Q: The target is UPF0235 protein TERTU_0220, from Gammaproteobacteria: MPDHYQWHADHLILHCVLQPKASSDAFAGLQADRLKIRITAPPTDGKANAHLVKYLARQFGVAKSDIEIVRGQLSRQKTLQINHPKHIPADALVEQPKI

The starting antibody Fv, with each chain numbered sequentially, is: VH: EVQLVQSGAEVKKPGESLKISCKGSGYTFTDYGLGWVRQMPGKGLEWMGMIFPDADEIRYSPSFQGQVTISADKSITTAYLQWSSLKASDTAMYYCARILDAGKTPDMDPWGQGTLVTVSS VL: DIVMTQTPLSSPVTLGQPASISCRSSQSLLSDGGNIFLSWLQQRPGQPPRLLIYKASNRFSGVPDRFSGSGAGTDFTLKISRVEAEDVGVYYCMQSLQLPLTFGGGTKVEIK

Modelled complex:
């Protein structure tokens, strides 16, 4: 079963699809194998990406430098790396790794 | 090996339509974007736009918005660039290039061999 | 749009001597994530462009080590330590931080 996330030893990989120009920032469930994320930023690539990184940093309890767009810099479909997340937001639909 | 093979050179008259193609092979076509770049005779490179075929997500440079149509057919791993009415100023070499995402920054590799389009009255 | 300005326009060099090409962007190409969205392309006569350098300083696969990139922020340099006959062509910088993707005007390297 495809997942919108994978855990690695020191980071989380998150596959998302971005919905810019929303009325609020929010996780908005799954669309296919991607987590839909609404953001309030305009649809310009640089501003939308910076806003997404800032939003996810707050949600996962990390610095902005701990979040990297590793694929899809110029696409609405993005893959992000989140290093050492301190928080797992419930609406991200991400389960903690089993030990 | 990853290859982009473009359709052959075209000689056209102003007002005619044209659709040129770029066929990708050696990689999963839907995992990457594919961009189009114009090089006018003796000039530099100009980004025209791109398509991400998986989502049918198309982005145009403002300079080319409304001037061309970018599309793809996933079933034959082919992208297209088309004009409804060519102008003499459309005379140029047109390249397709894969949007390579692997280095965490977008890059263009590989490039197709180019399609020369000549529009003259 | 991010404007990319290359100098010189033409760089005639003696075989075996170094060449240096400058590129300046109208705004910083450094992201919050620490990546530099600057690439260098080579276009040999009669050929399509090919990727040489990505992230300002990383050589792409198959690129000889005589090519090196450096710079940060808005000022970038491509160096060829010892120019060979096969290095003749036009070199372009490109930014991929934001759309539209934009290129420098090109620098022609030729053997004198």
């Amino acid at each position: 079963m495809p997942d919108h996330y994978q855990w690695h030893a020191d980071h989380l990989i998150l596959h998302c699809v971005l919905q810019p120009k929303a009325s609020s920032d929010a996780f908005a469930g799954l669309q296919a194998d991607r987590l839909k994320i609404r953001i309030t930023a305009p649809p310009t690539d640089g501003k939308a990406n910076a806003h997404l990184v800032k939003y996810l940093a707050r949600q996962f309890g990390v610095a902005k430098s701990d979040i990297e767009i590793v694929r899809g810099q110029l696409s609405r479909q993005k893959t992000l790396q989140i290093n050492h997340p301190k928080h797992i937001p419930a609406d991200a639909l991400v389960e903690q790794p089993k030990i | 090996e990853v290859q982009l093979v473009q359709s052959g050179a075209e000689v056209k008259k102003p007002g005619e339509s044209l659709k040129i193609s770029c066929k990708g092979s050696g990689y999963t076509f839907t995992d990457y974007g594919l961009g189009w770049v114009r090089q006018m005779p003796g000039k530099g490179l100009e980004w025209m736009g791109m398509i991400f075929p998986d989502a049918d997500e198309i982005r145009y440079s403002p300079s080319f918005q409304g001037q061309v149509t970018i599309s793809a057919d996933k079933s034959i791993t082919t992208a297209y660039l088309q004009w409804s009415s060519l102008k003499a100023s459309d005379t140029a070499m047109y390249y397709c290039a894969r949007i390579l995402d692997a280095g965490k920054t977008p890059d263009m590799d590989p490039w197709g061999q180019g399609t020369l389009v000549t529009v003259s009255s | 749009d991010i404007v990319m300005t290359q100098t010189p326009l033409s760089s005639p060099v003696t075989l075996g001597q170094p060449a240096s090409i400058s590129c300046r962007s109208s705004q910083s190409l450094l992201s919050d994530g620490g990546n530099i969205f600057l690439s260098w392309l080579q276009q040999r006569p009669g050929q399509p462009p090919r990727l040489l350098i990505y992230k300002a300083s990383n050589r792409f696969s198959g690129v000889p080590d005589r090519f090196s990139g450096s710079g940060a922020g808005t000022d970038f340099t491509l160096k060829i330590s010892r120019v060979e006959a096969e290095d003749v062509g036009v070199y372009y910088c490109m930014q991929s931080l934001q759309l539209p993707l934009t290129f420098g005007g090109g620098t022609k390297v030729e053997i004198k």

All structures and changes in binding here are predictions, not measurements.

With H: and L: marking the binder's heavy and light chains, and target residues unprefixed, what does H:Phe52Leu + L:Asn35Lys do?

A: It performs about like the starting design in silico, so that design remains the parent. In CDR-H2, H:Phe52 rests against Leu74 and Ser75, whereas leucine reaches only Ser75. In CDR-L1, the previously unengaged position 35 gains a salt bridge to Glu68 and a hydrogen bond to the Ile69 backbone. Gain and loss may cancel.

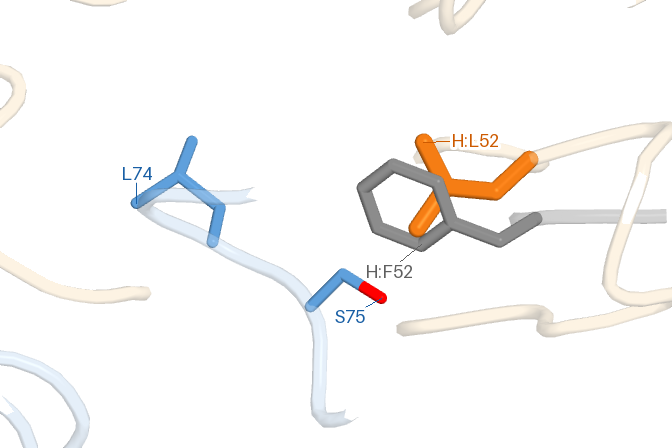
H:Phe52Leu beside Leu74 and Ser75, with the old side chain gray, the new one orange and target residues blue. In every panel, a dashed line is a polar contact in that particular model; the text goes by what most predictions agree on, which may be fewer bonds.

Q: What about L:Ser96Thr + L:Leu101Glu, both in CDR-L3?

A: This mutant underperforms the parent in silico. L:Leu101 originally sits against Leu74, which L:Ser96 only grazes. The mutant cannot be placed reliably on the target, so its contacts are unknown, but a charge beside hydrophobic Leu74 is a plausible cost.

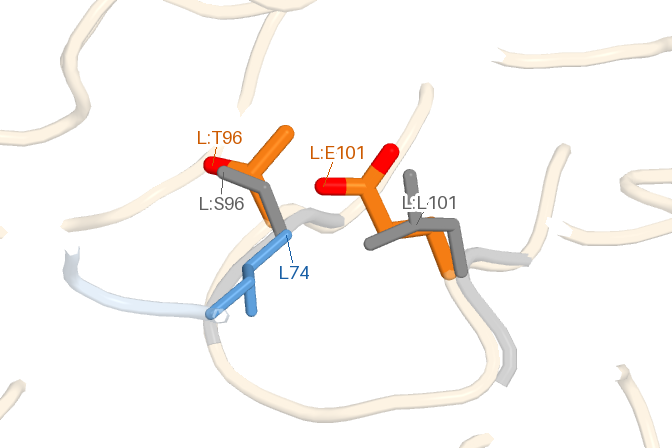
L:Ser96Thr + L:Leu101Glu near Leu74, overlaid on the parent's pose.

Q: How does H:Asp101Ser + L:Phe37Tyr fare?

A: It underperforms in silico. In the parent, H:Asp101 of CDR-H3 hydrogen-bonds to the Gly72 backbone, and L:Phe37 of CDR-L1 leans on Gln73. Serine is shorter and uncharged, while tyrosine adds a hydroxyl, but without a dependable model of the complex neither can be singled out.

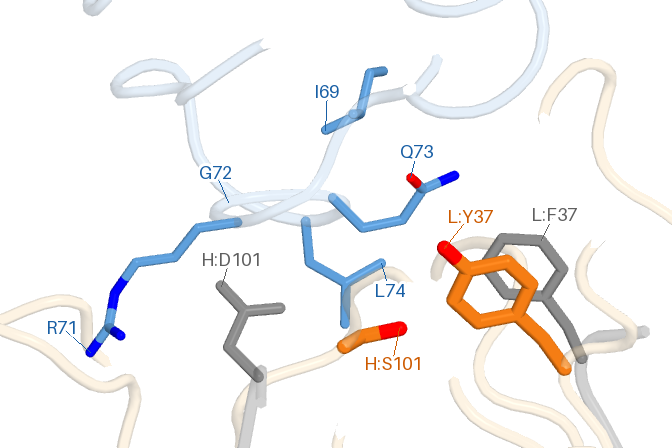
H:Asp101Ser + L:Phe37Tyr on the parent's pose, with Ile69 and Arg71 through Leu74.

Q: And H:Glu57Leu + H:Pro106Leu?

A: In silico, it underperforms by a wide margin. H:Glu57 in CDR-H2 hydrogen-bonds to Ser75 and the Arg76 backbone, and H:Pro106 in CDR-H3 lies against Gln73 and Leu74. The mutant's placement is uncertain. A leucine side chain cannot make those hydrogen bonds, and replacing proline may also loosen the loop.

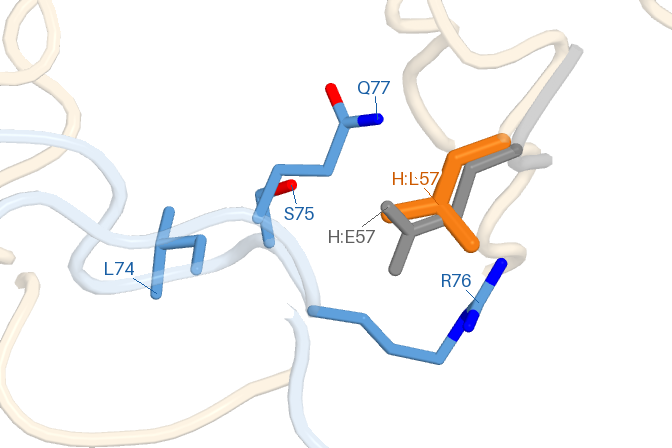
H:Glu57Leu overlaid on the parent's pose, beside Leu74, Ser75, Arg76 and Gln77.

Q: What happens with H:Tyr32His + H:Asp101Ser?

A: The pair underperforms in silico. H:Tyr32 in CDR-H1 only brushes Arg71 in the parent, and the mutant yields no trustworthy arrangement to compare. Both mutants containing H:Asp101Ser fall behind, which suggests that the aspartate's bond to Gly72 matters, though neither isolates it.

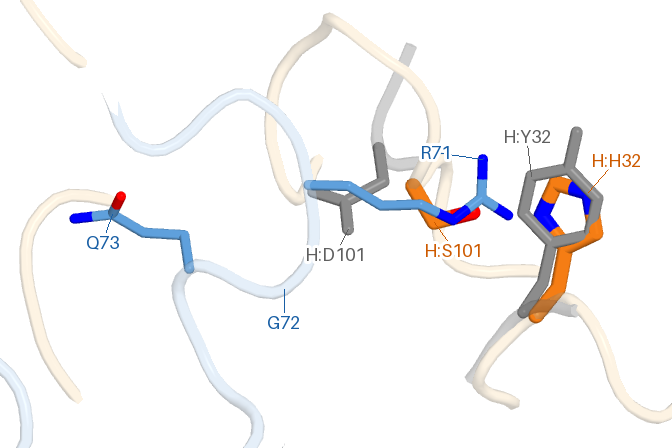
H:Tyr32His + H:Asp101Ser on the parent's pose, near Arg71, Gly72 and Gln73.

Q: What does H:Lys104Ser + L:Gly33Asn do?

A: It outperforms the parent in silico and takes its place. In CDR-H3, H:Lys104 gives up a salt bridge to Glu68 and packing against Glu68 and Val70, leaving a serine that hardly meets the target. In CDR-L1, where glycine had no stable contact, L:Asn33 fits against Ser65 and Glu68 and hydrogen-bonds to the Ile67 backbone. An amide suits exposed strand backbone, which may outweigh the lost charge pair.

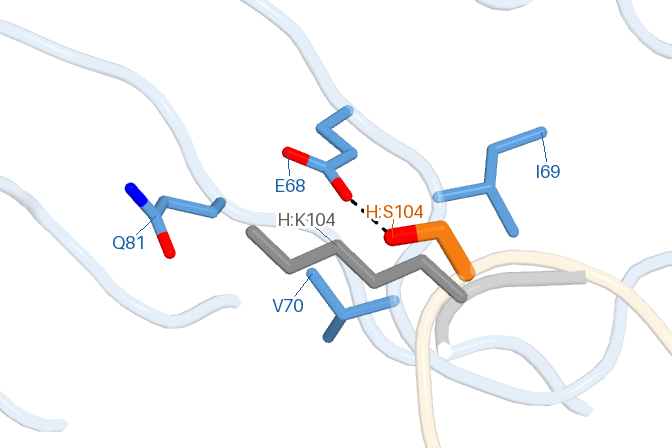
H:Lys104Ser with Glu68, Ile69 and Val70.

Q: On that parent, how does H:Asp107Gly + L:Asp32Ile perform?

A: This mutant outperforms in silico, and both mutations carry forward. L:Asp32 in CDR-L1 trades its salt bridge with Lys64 for isoleucine packing against Val53 and Lys64, suggesting that this helical patch welcomes a hydrophobic group. Heavy position 107 has no lasting contact either way, but its CDR-H3 neighbors shift: H:Asp101 gains a backbone bond with Gln73 and contact with Leu74, while H:Pro106 leaves both. Either mutation could be responsible for the gain.

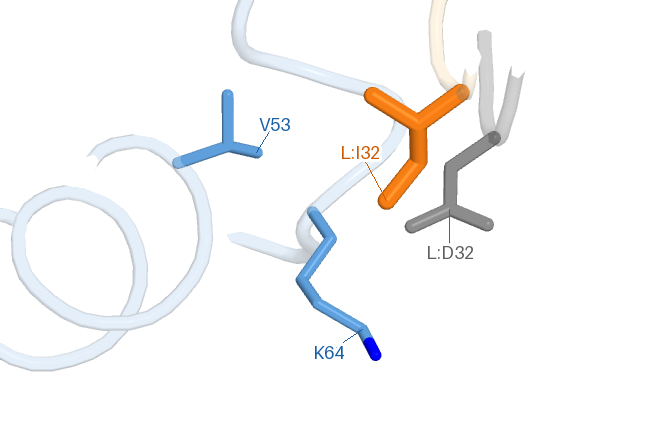
L:Asp32Ile beside Val53 and Lys64.

Q: What about H:Asp31Asn + L:Asn33Ile?

A: It underperforms the new parent in silico. L:Ile33 reaches Val53 but sacrifices the asparagine's hydrogen bonds to the Ile67 and Ile69 backbone. In CDR-H1, position 31 exchanges a backbone bond to Arg71 for a side-chain bond and packing, and loses its charge. The lost strand bonds are a likely cost, though the two effects are not separated.

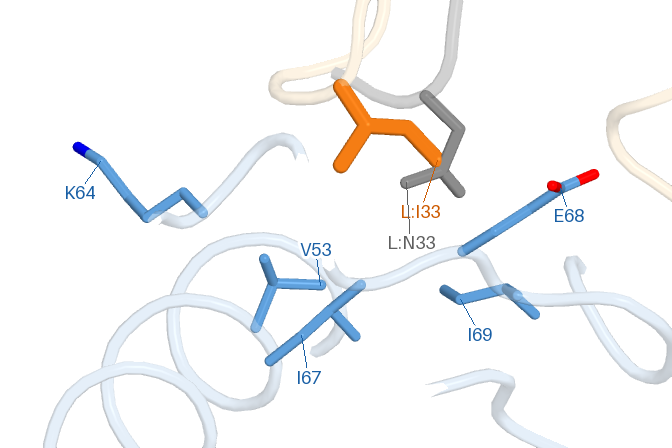
L:Asn33Ile among Val53, Lys64, Ile67, Glu68 and Ile69.

Q: And H:Ser104Lys alone?

A: The result is about level in silico, so serine stays. Neither residue holds a steady contact in this background, and lysine does not recover its earlier salt bridge to Glu68. This hints that L:Gly33Asn supplied the benefit when the two positions changed together.

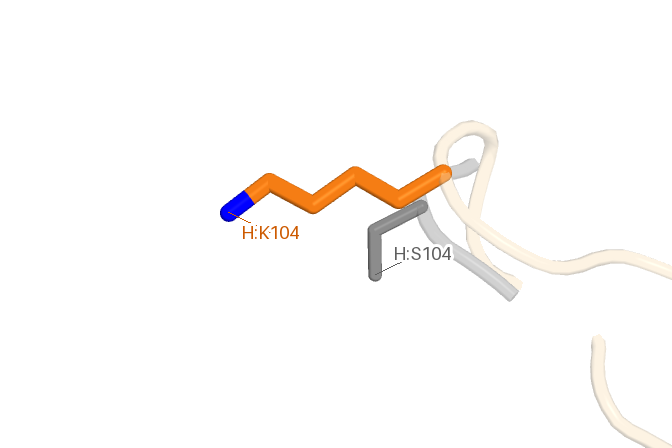
H:Ser104Lys, with no target residue close enough to draw.

Q: How does H:Arg59Met + H:Asp101His compare?

A: It underperforms heavily in silico. Methionine removes the CDR-H2 salt bridge to Asp45 and only skims Leu74. H:His101 keeps the backbone-to-backbone bonds with Gly72 and Gln73 and touches Arg71, but lacks the aspartate's packing on Gln73 and Leu74 and its side-chain bonds to their backbone. Both losses probably contribute.

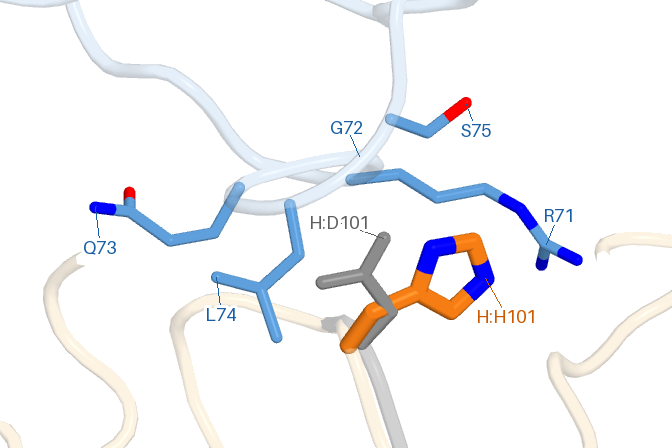
H:Asp101His alongside Arg71 through Ser75.

Q: What comes of H:Asp31Glu + H:Glu57Tyr?

A: The mutant underperforms in silico. H:Glu31 keeps the charge but loses the backbone bond to Arg71. H:Tyr57 still lies against Ser75 and Arg76, without the glutamate's hydrogen bonds, and L:Asn33 lets go of Ile69. Packing alone may be a poor substitute for polar contacts here.

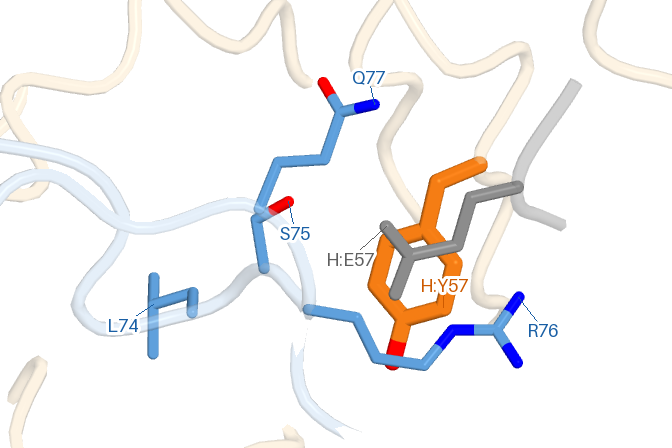
H:Glu57Tyr with Leu74, Ser75, Arg76 and Gln77.

Q: What does L:Leu99His do?

A: It outperforms in silico and becomes the parent. This CDR-L3 leucine touched Asp45 and Leu74, whereas histidine bonds to Asp45 through its own backbone. Elsewhere, H:Asp31 gains a salt bridge to Arg71, H:Arg59 bonds to the Leu74 backbone and H:Ala102 meets Val70, although L:Asn33 loses Glu68 and Ile69 and H:Glu57 no longer packs against Arg76. The gain belongs to this mutation, but may arise from a resettling of the whole interface.

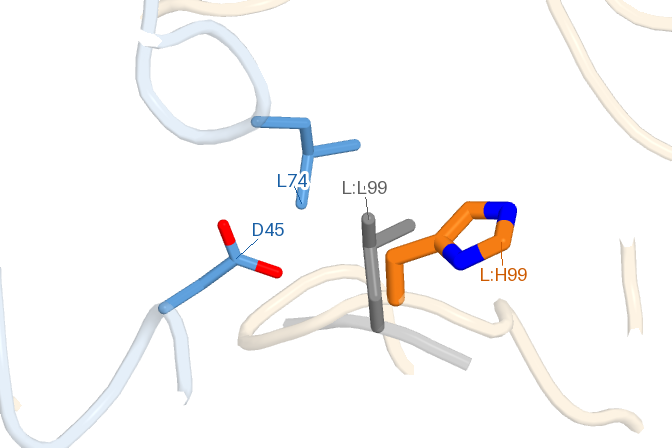
L:Leu99His near Asp45 and Leu74.

Q: How about H:Gly103Lys + L:Phe37Thr?

A: In silico, this one underperforms. H:Lys103 in CDR-H3 forms a salt bridge with Glu68, and the position's backbone pairing moves from Ile69 to Val70. The small L:Thr37 loses the ring's contact with Gln73. The H:Asp31 salt bridge and H:Met50's contact with Leu74 also disappear, so the new charge pair apparently cannot cover the losses.

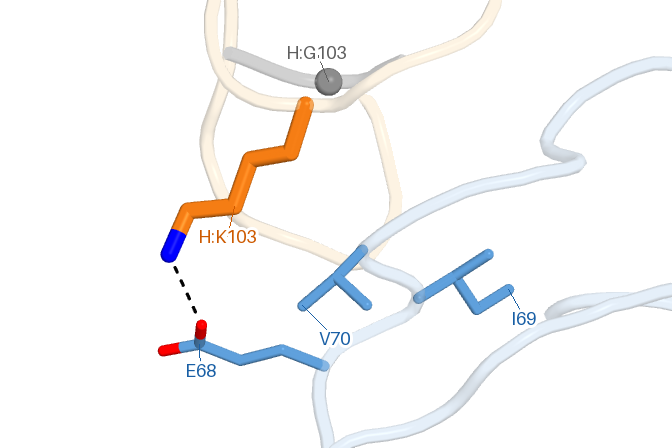
H:Gly103Lys beside Glu68, Ile69 and Val70, with the parent overlaid on the mutant's pose.

Q: And H:Asp54Thr?

A: It roughly ties in silico, and the parent is unchanged. Either side chain at this CDR-H2 position only grazes Gln77, consistent with a peripheral role. Some CDR-H3 contacts with Ile69, Val70 and Gly72 drop away, so the contacts do not fully explain the tie.

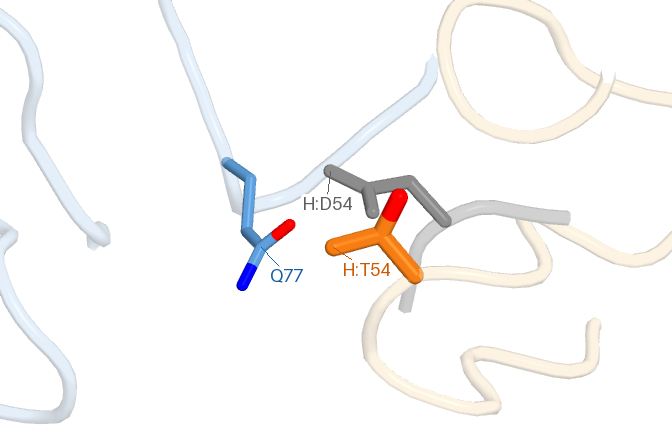
H:Asp54Thr next to Gln77.

Q: What happens with H:Asp101Leu + L:Ile32Val?

A: It underperforms the parent by a large margin in silico. H:Leu101 scarcely reaches Arg71 and Gly72, abandoning the aspartate's hydrogen bonds and close fit along Gly72 to Leu74. The shorter L:Val32 retains Ala50 and Val53 but loses Lys64. The heavy-chain mutation looks more disruptive, though that is an inference.

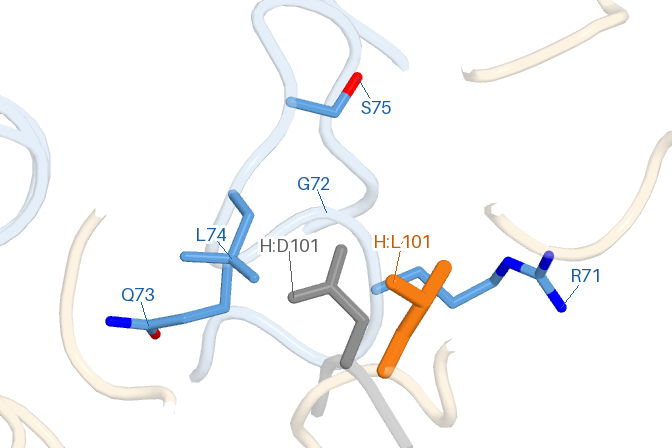
H:Asp101Leu with Arg71 through Ser75.

Q: How does L:Asn35Asp + L:Ser96Arg fare?

A: That combination underperforms in silico. L:Asn35 hydrogen-bonds to Glu68 in this parent, while aspartate makes no stable contact, perhaps because like charges repel. L:Arg96, like serine, only brushes Gln73 and Leu74, adding bulk with no evident return. CDR-H3 also loses bonds to Ile69 and Gly72.

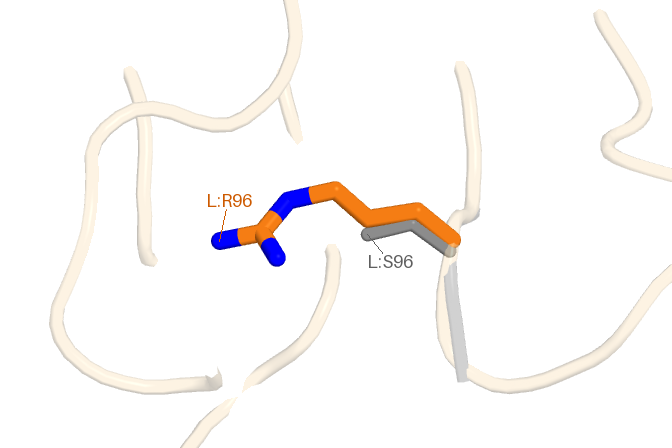
L:Ser96Arg, with no target residue near enough to show.

Q: What about L:Gln98His + L:Leu101Phe?

A: It underperforms sharply in silico. In CDR-L3, position 98 moves from touching Asp45 to packing against Gly46 and bonding to its backbone. L:Phe101 still meets Leu74, but CDR-H3 loses contacts with Ile69, Val70 and Gly72. The rings may crowd the interface, yet H:Asp54Thr sheds the same contacts without penalty, so the size of the drop is unexplained.

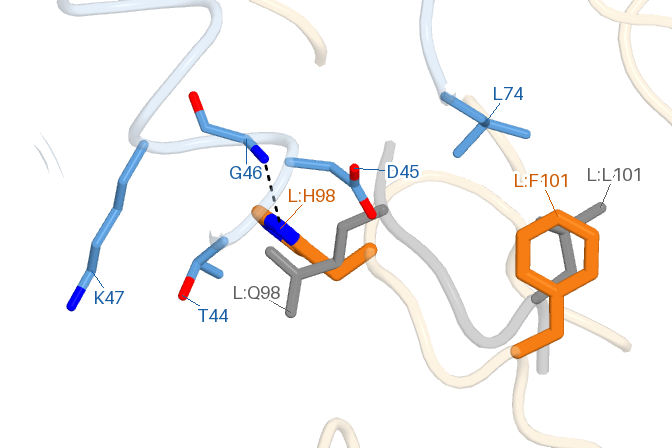
L:Gln98His + L:Leu101Phe near Asp45, Gly46 and Leu74.

Q: Which design ranks highest overall?

A: The parent carrying H:Lys104Ser + H:Asp107Gly + L:Asp32Ile + L:Gly33Asn + L:Leu99His. It far outperforms the start in silico, and its interface is predicted with confidence. Its sequence is: VH: EVQLVQSGAEVKKPGESLKISCKGSGYTFTDYGLGWVRQMPGKGLEWMGMIFPDADEIRYSPSFQGQVTISADKSITTAYLQWSSLKASDTAMYYCARILDAGSTPGMDPWGQGTLVTVSS VL: DIVMTQTPLSSPVTLGQPASISCRSSQSLLSINGNIFLSWLQQRPGQPPRLLIYKASNRFSGVPDRFSGSGAGTDFTLKISRVEAEDVGVYYCMQSLQHPLTFGGGTKVEIK

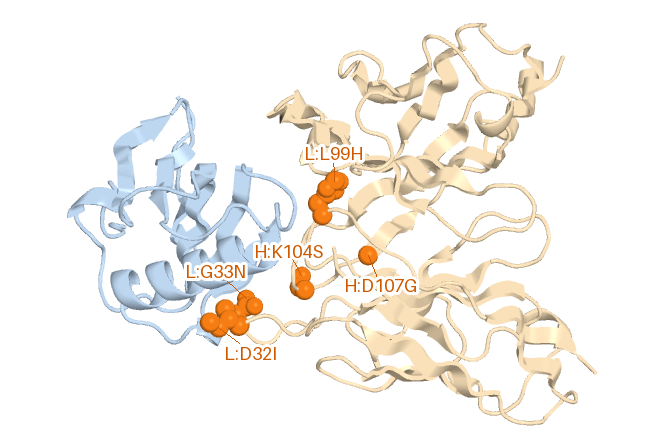
The whole final complex, with the target pale blue, the binder pale orange and side chains that differ from the start as orange spheres.

Q: What does this target want from a binder?

A: The predictions favor a close polar fit to the loop from Gly72 to Arg76, with hydrophobic cover around Leu74. H:Asp101 and H:Glu57 supply carboxylates that bond to the loop, H:Met50, H:Phe52 and L:Leu101 surround Leu74, and L:Phe37 sets a ring against Gln73. On the flanks, H:Arg59 pairs with Asp45 and H:Asp31 with Arg71, and histidine is preferred over leucine at light position 99.

In CDR-L1, the models favor hydrophobic L:Ile32 against Ala50, Val53 and Lys64, with neutral amides at L:Asn33 and L:Asn35 for the strand around Ile67 and Glu68. Heavy positions 54 and 104 tolerate the alternatives tried.

The cautions come from paired mutations, so they are less certain. The predictions disfavor replacing H:Asp101, H:Glu57, H:Arg59 or L:Phe37, placing an acid next to Glu68, and putting a charge or a bulky ring at light position 101. They favor preserving the hydrogen bonds to the target's backbone and the packing around Leu74 over adding a salt bridge to Glu68.